# Reading an Interface, One Substitution at a Time

Target, a Nuclear transport factor 2 family protein from Actinomycetes: MENLSVQDRLDIADVLARYCVALDSRDWNLLERVFTPDAVAAYGRVGDPRGLPAIVGVVRASLEPLDASQHFIGTSLVEPDGEGGARGRTYLIAQHVRNQTPGGDQYVIAGTYVDRFVRTPGGWRISERRLVHTWTRGNPAVLS

Starting binder, a 67-residue minibinder: MTFEKDENGRYIMTREDDDAYVDAYLAARKRGDKAKQAAIYAEFDHNASRARDGQKRLNRFAENFGV

In silico complex, binder last:
């Protein structure tokens, strides 16, 4: 009950990777296999969307104007939450490119996704996500 | 612009200084002035990087972005 199996850990890792692939390939429907329908996210001043449609709206608005993006994840610690789910901290470095932006065409955001995961009939999903910033580099005018 | 320095040679920046940079940036963003956005940020980045708690100031600015 308290421990995560090897398969649980692999499945959670797939959920984490699926988010990044969904965003960077603009495959918004893939987010249905990342978040619960009633999930909440806290993206700082970008917004605190509640529910999968709102999350899709926020991430789509942030990324669609870009010429390229790459959300790269690595370091991840995941542990049981004591309620049959899991919680995790996963480092990301996200590059954003927008050609011909005055001041520079790249902006990097590095931080941590702080997540809660739940089991659903369709597999593991994120129910809560918070982005905590660690460092940035480049020109934020690339975004928006 | 430069700021006075503390005993460790770091710029002394206040909350009001930080807020002024954010306000100017957001005003430029509202009118679509990418060049001004970049110039305001470059000045903030330069000064905040040399201030006490500089990384926290840069991260607070960055909360306007990222998903």
């Amino acid at each position: 009950m308290e421990n995560l199996s090897v398969q649980d850990r692999l499945d959670i890792a797939d959920v984490l990777a699926r988010y990044c692939v969904a965003l960077d390939s603009r495959d918004w429907n893939l987010l249905e296999r990342v978040f619960t329908p009633d999930a909440v996210a806290a993206y700082g001043r970008v917004g605190d969307p509640r529910g999968l449609p709102a999350i899709v709206g926020v991430v789509r608005a942030s990324l669609e104007p870009l010429d390229a993006s790459q959300h790269f994840i690595g370091t991840s610690l995941v542990e049981p939450d004591g309620e049959g789910g899991a919680r995790g901290r996963t480092y990301l470095i996200a590059q954003h490119v927008r050609n011909q932006t005055p001041g520079g065409d790249q902006y990097v955001i590095a931080g941590t996704y702080v997540d809660r995961f739940v089991r659903t009939p369709g597999g593991w999903r994120i129910s809560e996500r918070r982005l905590v910033h660690t460092w940035t580099r480049g020109n934020p005018a690339v975004l928006s | 612009m430069t700021f006075e320095k503390d005993e460790n040679g770091r710029y002394i920046m206040t909350r009001e200084d930080d807020d002024a940079y954010v306000d100017a940036y957001l005003a430029a963003r509202k009118r679509g002035d990418k060049a001004k956005q970049a110039a305001i940020y470059a000045e903030f980045d330069h000064n905040a990087s040399r201030a006490r708690d500089g990384q926290k100031r840069l991260n607070r600015f960055a909360e306007n972005f990222g998903v």

Every structure here is modelled, and every effect on binding comes from a computed interface score; nothing has been measured at the bench.

The site on the target combines helix residues (Y19, V59, S62, L63, P140, A141, L143), strand residues (Y107, Y113, H133, T134, W135) and loop residues (Y43, R45, R98, P102, S144). The binder covers it with three helices and a short C-terminal tail. Helices 1 and 2 lie near the target's P140, A141, S144 and P102. Helix 3 runs beside H133, T134 and R45, and the tail ends with V67 among Y43, V59, S62 and L63. The starting design is the first incumbent, and each round alters two binder residues in whichever design is the incumbent at the time.

## Helix 2 beside P102 and A141

Round 1 makes the substitutions K34I and G66P. On helix 2, K34 touches the target's P102 and A141, and its side chain hydrogen-bonds to the backbone of A141 and S144, though it sits near the like-charged R98. In the tail, G66 makes only slight contact. Is the K34I, G66P variant predicted to be a stronger or weaker binder than the incumbent?

Prediction: Weaker, so the incumbent stays. The model gives no reliable placement for either new side chain. One likely factor is that isoleucine, being nonpolar, cannot replace lysine's hydrogen bonds.

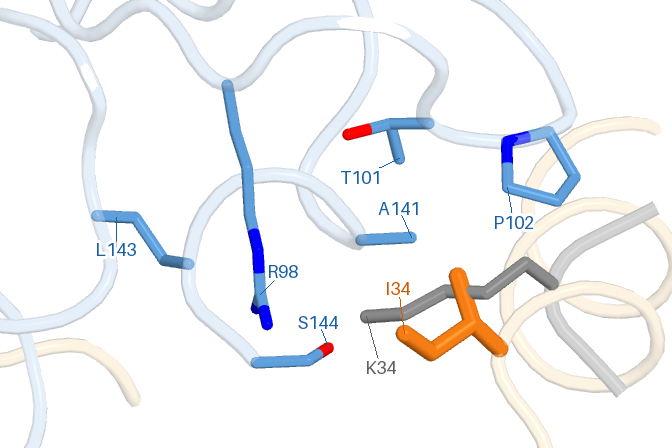
K34I near target residues R98, P102, A141 and S144, with the old side chain gray, the new one orange and the target's residues blue. The close-ups each come from a single predicted structure, whose polar contacts are dashed; a bond that most other predictions lack is treated as absent in the text.

Round 2 makes A35V and A62N. A35, on helix 2, rests against the target's P102. A62, on helix 3, sits against H133 and hydrogen-bonds to it through its own backbone. Is the A35V, A62N variant worth synthesizing if the goal is tighter binding?

Prediction: No, it probably binds worse, and the incumbent is kept. The new contacts can't be read with confidence. Both substitutions add bulk where a small alanine sat close to the target, which may be the trouble.

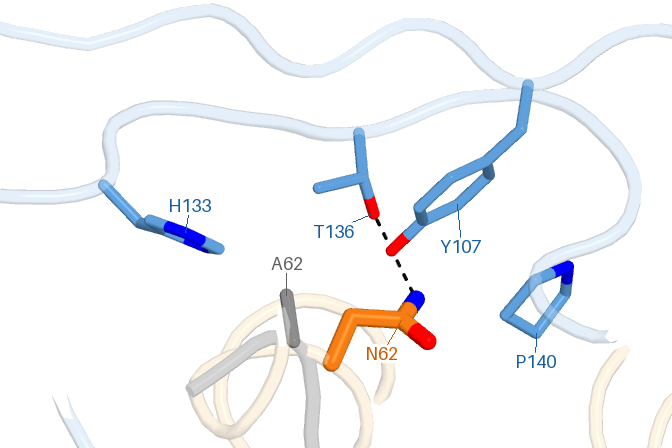
A62N near target residues Y107, H133, T136 and P140.

Round 3 makes K34F and Y41E. K34 has the contacts described in round 1; Y41, further along helix 2, lies against the target's P140. True or false: K34F with Y41E would cost the binder some of its predicted binding.

Prediction: True, and the expected loss is large. The incumbent stands. No trustworthy pose shows where the new side chains go, but phenylalanine lacks lysine's hydrogen-bonding ability, and glutamate puts a charge where an aromatic ring met a proline.

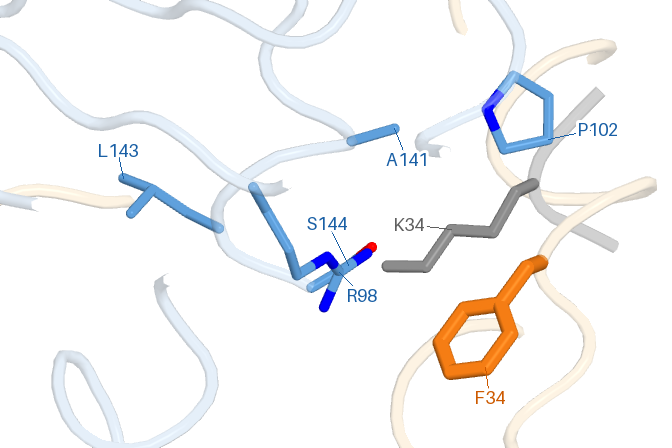
K34F near target residues R98, P102, A141 and S144.

Round 4 makes Y25F and K34L. Y25, on helix 1, rests on the target's P140, and its side chain hydrogen-bonds to the backbone of P140 and A141. K34 is still the lysine of the starting design. What are Y25F and K34L likely to do to binding?

Prediction: Likely nothing much; the variant comes out about level, and the incumbent is retained. F25 covers P140 and A141 without the hydrogen bonds, L34 keeps only P102, and the binder's F61 gains contact with P140 while Q37 loses A141. Added nonpolar contact may roughly offset the lost polar contacts.

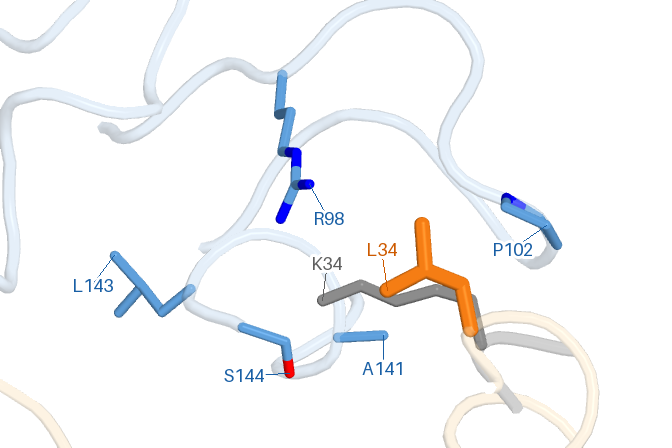
K34L near target residues R98, P102, A141 and S144.

Round 5 makes K34F and A35S, two neighbors on helix 2. K34 bonds to the backbone of the target's A141 and S144, and A35 touches P102. Is this pair predicted to be harmful or helpful to the complex with the target?

Prediction: Harmful, by a wide margin, so the incumbent remains. The modelled contacts are too uncertain to interpret. Losing the lysine's polar reach is a plausible contributor, but the pair can't show how much each substitution matters.

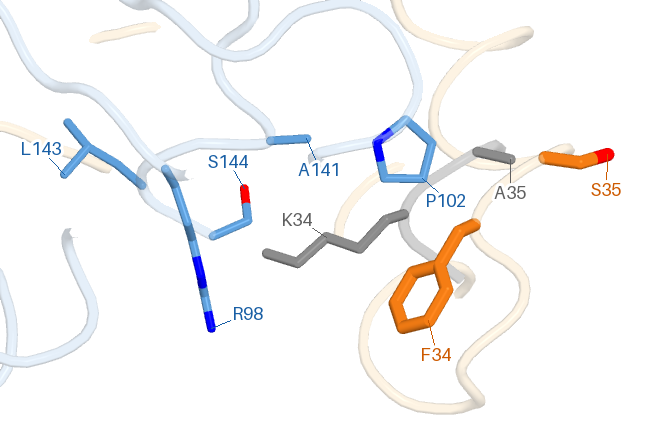
K34F and A35S near target residues R98, P102, A141 and S144.

## Helix 3, the tail and their neighbors

Round 6 makes F61L and E63Q, both on helix 3. F61 only grazes the target's P140, while E63 shares a backbone-to-backbone hydrogen bond with R45. Is the F61L, E63Q variant predicted to be a stronger or weaker binder than the incumbent?

Prediction: Weaker; the incumbent holds. Q63 keeps the backbone bond and adds contact with R45 and a hydrogen bond to H133. Elsewhere, though, the binder's N59 loses its packing against H133 and T134, and K34 loses its bond to S144. Those losses may outweigh the local gains.

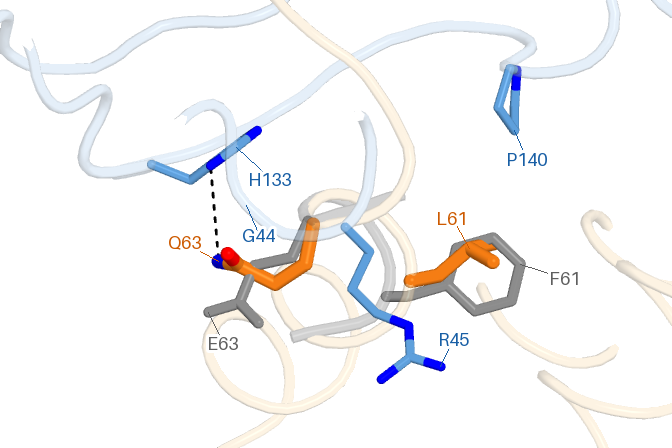
F61L and E63Q near target residues G44, R45, H133 and P140.

Round 7 makes Q37M and A62E. Q37, on helix 2, sits against the target's A141; A62 meets H133 through both packing and a backbone hydrogen bond. Is the Q37M, A62E variant worth synthesizing if the goal is tighter binding?

Prediction: No, it probably binds far worse. The incumbent carries on. The model doesn't settle on contacts for either residue. Glutamate is much larger than alanine and charged, a doubtful fit for the close spot by H133.

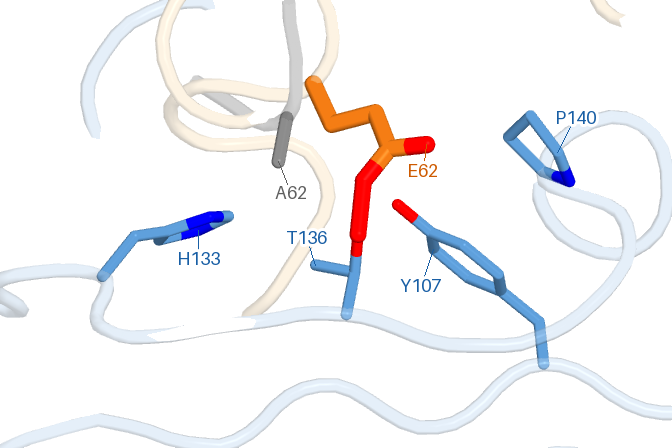
A62E near target residues Y107, H133, T136 and P140.

Round 8 makes R29Y and V67K. R29, on helix 1, has only a glancing contact with the target's S144. V67, the last residue, nestles against Y43, V59, S62 and L63, and its backbone bonds to Y19 and Y113. True or false: R29Y with V67K would cost the binder some of its predicted binding.

Prediction: True, with a large expected loss; the incumbent is unchanged. The new contacts are unresolved, but a charged lysine probably suits this largely nonpolar spot poorly.

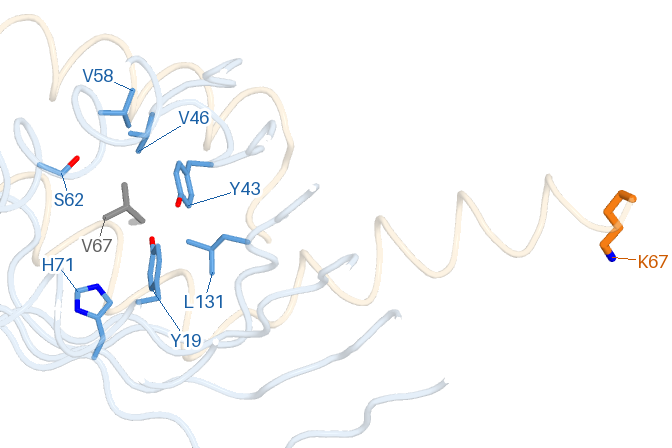
V67K, laid onto the earlier design's pose, near target residues Y19, Y43, V46, V58 and S62.

Round 9 makes R29Q and Y41H. R29 still just brushes the target's S144, and Y41 lies against P140. What are R29Q and Y41H likely to do to binding?

Prediction: Likely diminish it greatly, leaving the incumbent in place. No dependable contacts are modelled for Q29 or H41. Histidine is a smaller ring than tyrosine and may cover P140 less well, though R29Q could share the blame.

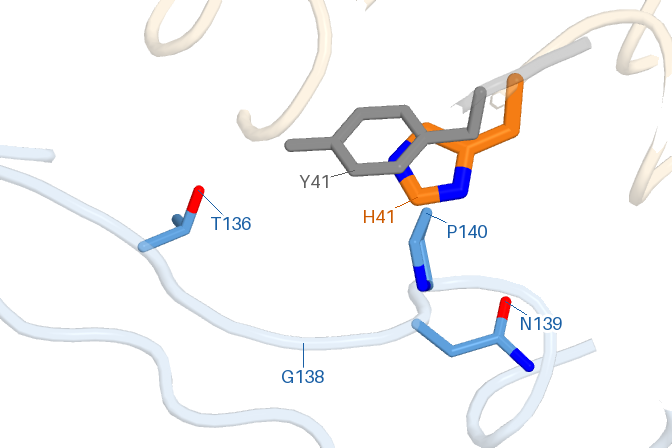
Y41H near target residues T136, G138, N139 and P140.

Round 10 makes A35E and Q37M on helix 2. A35 touches the target's P102 and Q37 touches A141. Is this pair predicted to be harmful or helpful to the complex with the target?

Prediction: Harmful, so the incumbent stays. Neither new side chain can be placed with assurance. A long, charged glutamate replacing a small alanine beside P102 is a likely cost; the part played by Q37M is unclear.

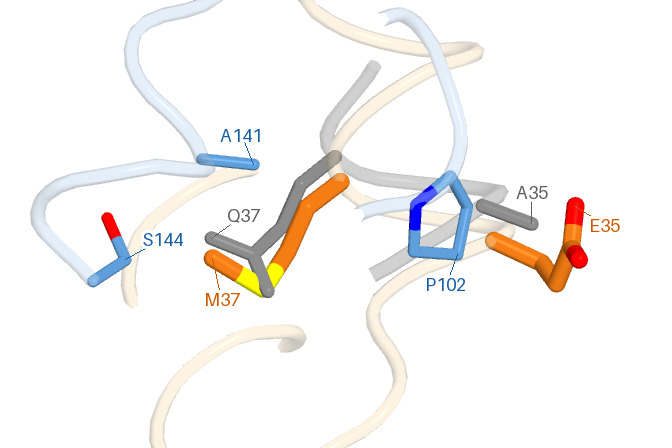
A35E and Q37M near target residues P102, A141 and S144.

Round 11 makes N59D and N64K on helix 3. N59 packs against the target's H133 and T134, and its side chain hydrogen-bonds to T134's backbone. N64 rests on R45. Is the N59D, N64K variant predicted to be a stronger or weaker binder than the incumbent?

Prediction: Much weaker; the incumbent is kept. The contacts are not reliably modelled, yet N64K places a positive charge near the positive R45, which probably hurts.

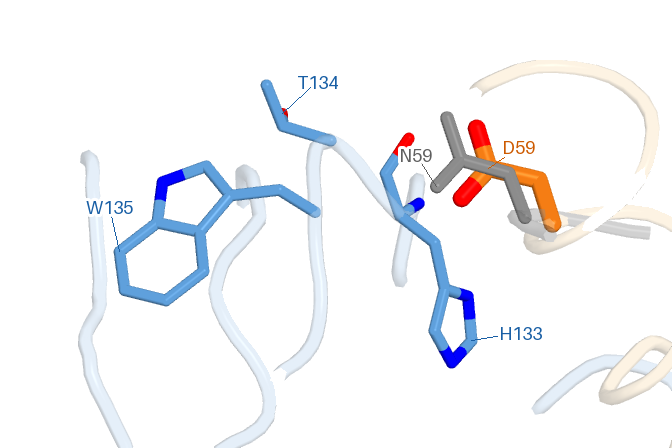
N59D, laid onto the earlier design's pose, near target residues H133, T134 and W135.

## Helix 1 beside P140 and S144

Round 12 makes Y25F and R29K on helix 1. Y25 packs on the target's P140 and bonds to the backbone of P140 and A141; R29 barely reaches S144. Is the Y25F, R29K variant worth synthesizing if the goal is tighter binding?

Prediction: Yes, likely worth it. It becomes the new incumbent, and both substitutions carry forward. F25 keeps P140 but gives up the hydrogen bonds, K29 now packs on S144, and the binder's F61 gains P140 as K34 loses its packing on A141. The firmer S144 contact may help, but the pair doesn't separate the two effects.

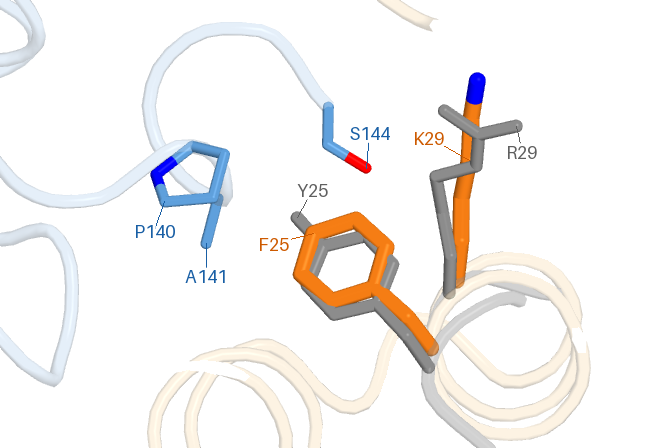
Y25F and R29K near target residues P140, A141 and S144.

Round 13 makes Q37I and A62P. In this incumbent, Q37 packs on the target's A141 and hydrogen-bonds to S144, while A62 keeps its contacts with H133. True or false: Q37I with A62P would cost the binder some of its predicted binding.

Prediction: True, and heavily; the incumbent stays. The new arrangement is not confidently modelled. Isoleucine can't make Q37's side-chain hydrogen bond, and proline is a poor guest within a helix.

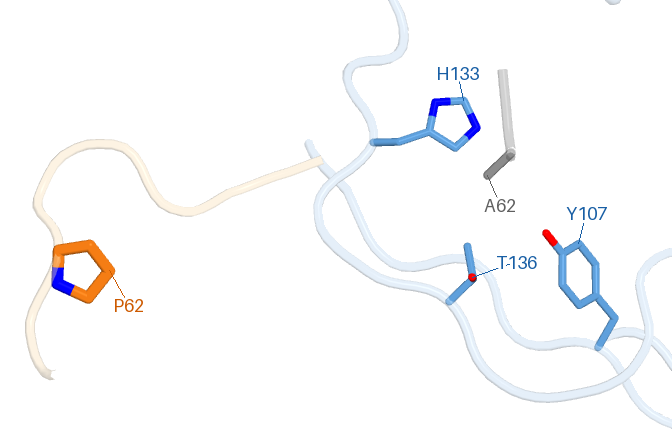
A62P, laid onto the earlier design's pose, near target residues Y107, H133 and T136.

Round 14 makes K34Y and V67W. K34 now packs on the target's P102 and still bonds to the backbone of A141 and S144; V67 fills its spot among Y43, V59, S62 and L63. What are K34Y and V67W likely to do to binding?

Prediction: Likely diminish it sharply, so the incumbent remains. The model offers no firm contacts for the replacements. Tryptophan is far bulkier than valine and may not fit where V67 sits.

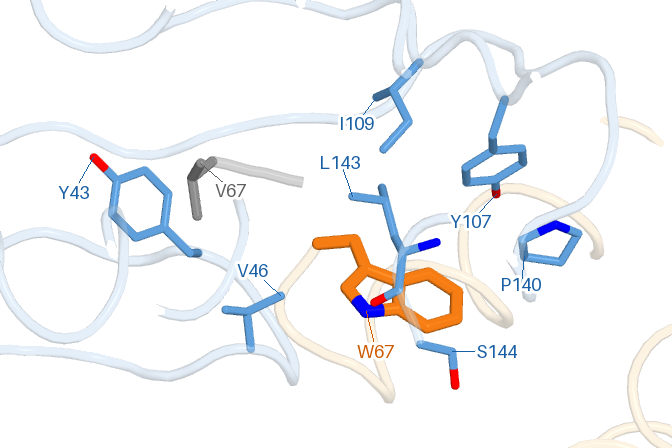
V67W, laid onto the earlier design's pose, near target residues Y43, V46, Y107, I109 and L143.

Round 15 makes Q55V and E63W on helix 3. Q55 packs on the target's W135, and E63 pairs backbone to backbone with R45. Is this pair predicted to be harmful or helpful to the complex with the target?

Prediction: Harmful, by a large amount; the incumbent is retained. Where the new side chains settle is uncertain. The bulk of tryptophan may disturb the close approach to R45, but Q55V can't be ruled out as a cause.

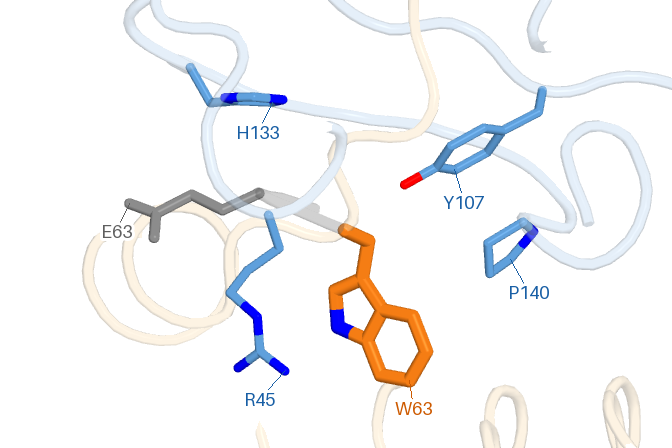
E63W, laid onto the earlier design's pose, near target residues R45, Y107, H133 and P140.

Round 16 makes F25Y and A62R. F25 packs on the target's P140, and A62 sits tight against H133. Is the F25Y, A62R variant predicted to be a stronger or weaker binder than the incumbent?

Prediction: Far weaker, and the incumbent stands. The modelled contacts are not dependable. Arginine is long and charged where a small alanine sat, a probable source of strain.

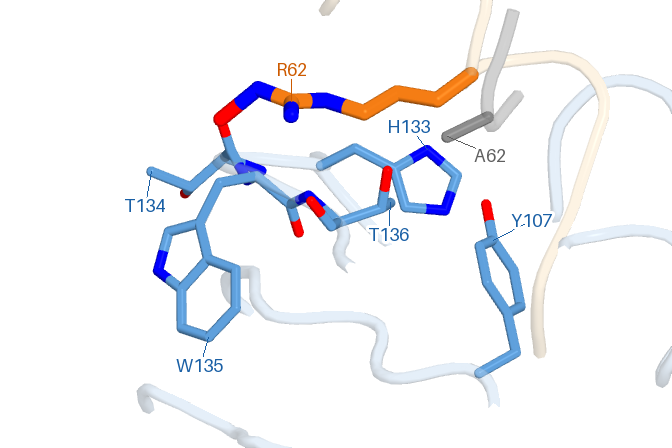
A62R near target residues Y107, H133, T134, W135 and T136.

## Helix 3 at the R45 loop

Round 17 makes K56E and N64Y. K56, on helix 3, has no steady contact with the target; N64 packs on R45. Is the K56E, N64Y variant worth synthesizing if the goal is tighter binding?

Prediction: Yes, likely worth it. This is the new incumbent, carrying both substitutions. Y64 still packs on R45 and adds a hydrogen bond to it, while F61 loses P140 and E56 touches nothing steadily. The larger, aromatic Y64 probably engages R45 better, though a contribution from K56E can't be excluded.

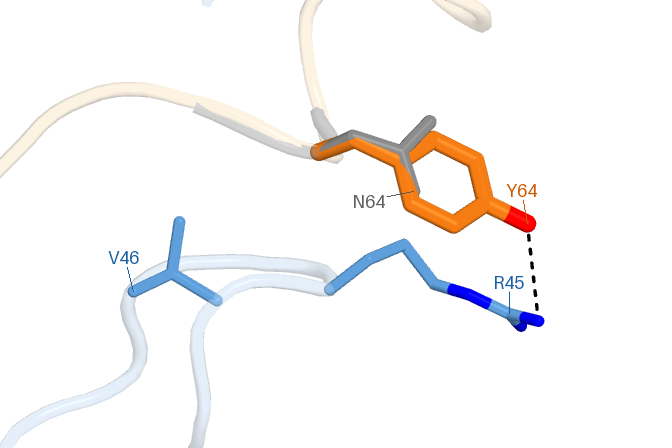
N64Y near target residues R45 and V46.

Round 18 makes K34Y and E63L. K34 packs on the target's P102 and bonds to the backbone of A141 and S144; E63 has its backbone pairing with R45. True or false: K34Y with E63L would cost the binder some of its predicted binding.

Prediction: True, and the expected cost is large; the incumbent holds. Y34 keeps P102 but loses both hydrogen bonds, and L63 keeps its backbone pairing. The binder's F61 gains P140, while N59 loses H133. The missing hydrogen bonds are a likely part of the cost.

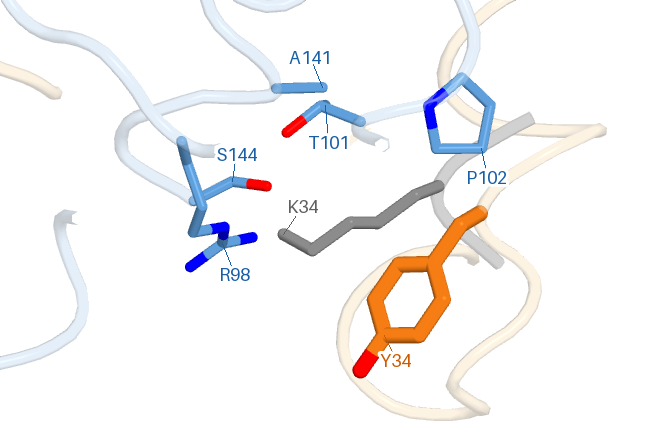
K34Y near target residues R98, T101, P102, A141 and S144.

Round 19 makes F25Y and N59Q. F25 packs on the target's P140 and S144; N59 packs on H133 and T134 and bonds to T134's backbone. What are F25Y and N59Q likely to do to binding?

Prediction: Likely diminish it by a wide margin, so the incumbent is unchanged. Y25 gains hydrogen bonds to the backbone of P140 and A141 but loses S144. Q59 keeps its bond to T134 yet loses the packing on H133 and T134, which may matter more.

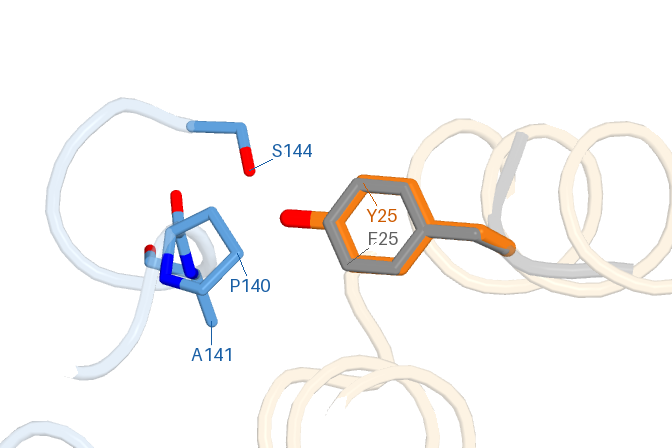
F25Y near target residues P140, A141 and S144.

## The design that stands at the end

The best design is the round 17 variant, which carries Y25F, R29K, K56E and N64Y and is predicted to bind far better than the starting design.

Final binder: MTFEKDENGRYIMTREDDDAYVDAFLAAKKRGDKAKQAAIYAEFDHNASRARDGQERLNRFAEYFGV

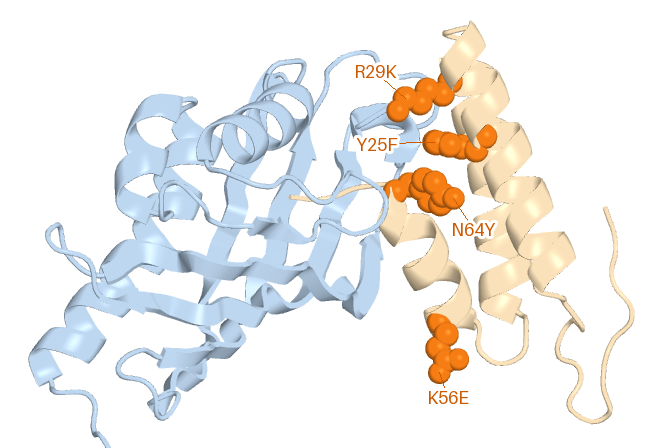
The whole final complex, with the target pale blue, the binder pale orange and the side chains that differ from the start shown as orange spheres.

## What this target wants from a binder

The predictions favor nonpolar, aromatic F25 against the target's P140 and S144, with K29 beside it on S144, though these two arrived together. On helix 2, they favor keeping K34 for its bonds to the backbone of A141 and S144: isoleucine, phenylalanine and tyrosine all appear in losing pairs, and leucine merely broke even alongside Y25F. They also favor small A35 by P102, polar Q37 by A141 and S144, and aromatic Y41 by P140.

On helix 3, A62 should probably stay small beside H133, since every larger replacement sits in a losing pair. N59 does best as asparagine, and E63 is best left alone near R45. Position 64 seems to want a tyrosine that can both pack on and bond to R45, and a positive charge there looks unwise. At the tail, V67 calls for a modest nonpolar side chain, neither charged nor very bulky.

Because substitutions came in pairs, each of these lessons remains a computed tendency, not a proven rule.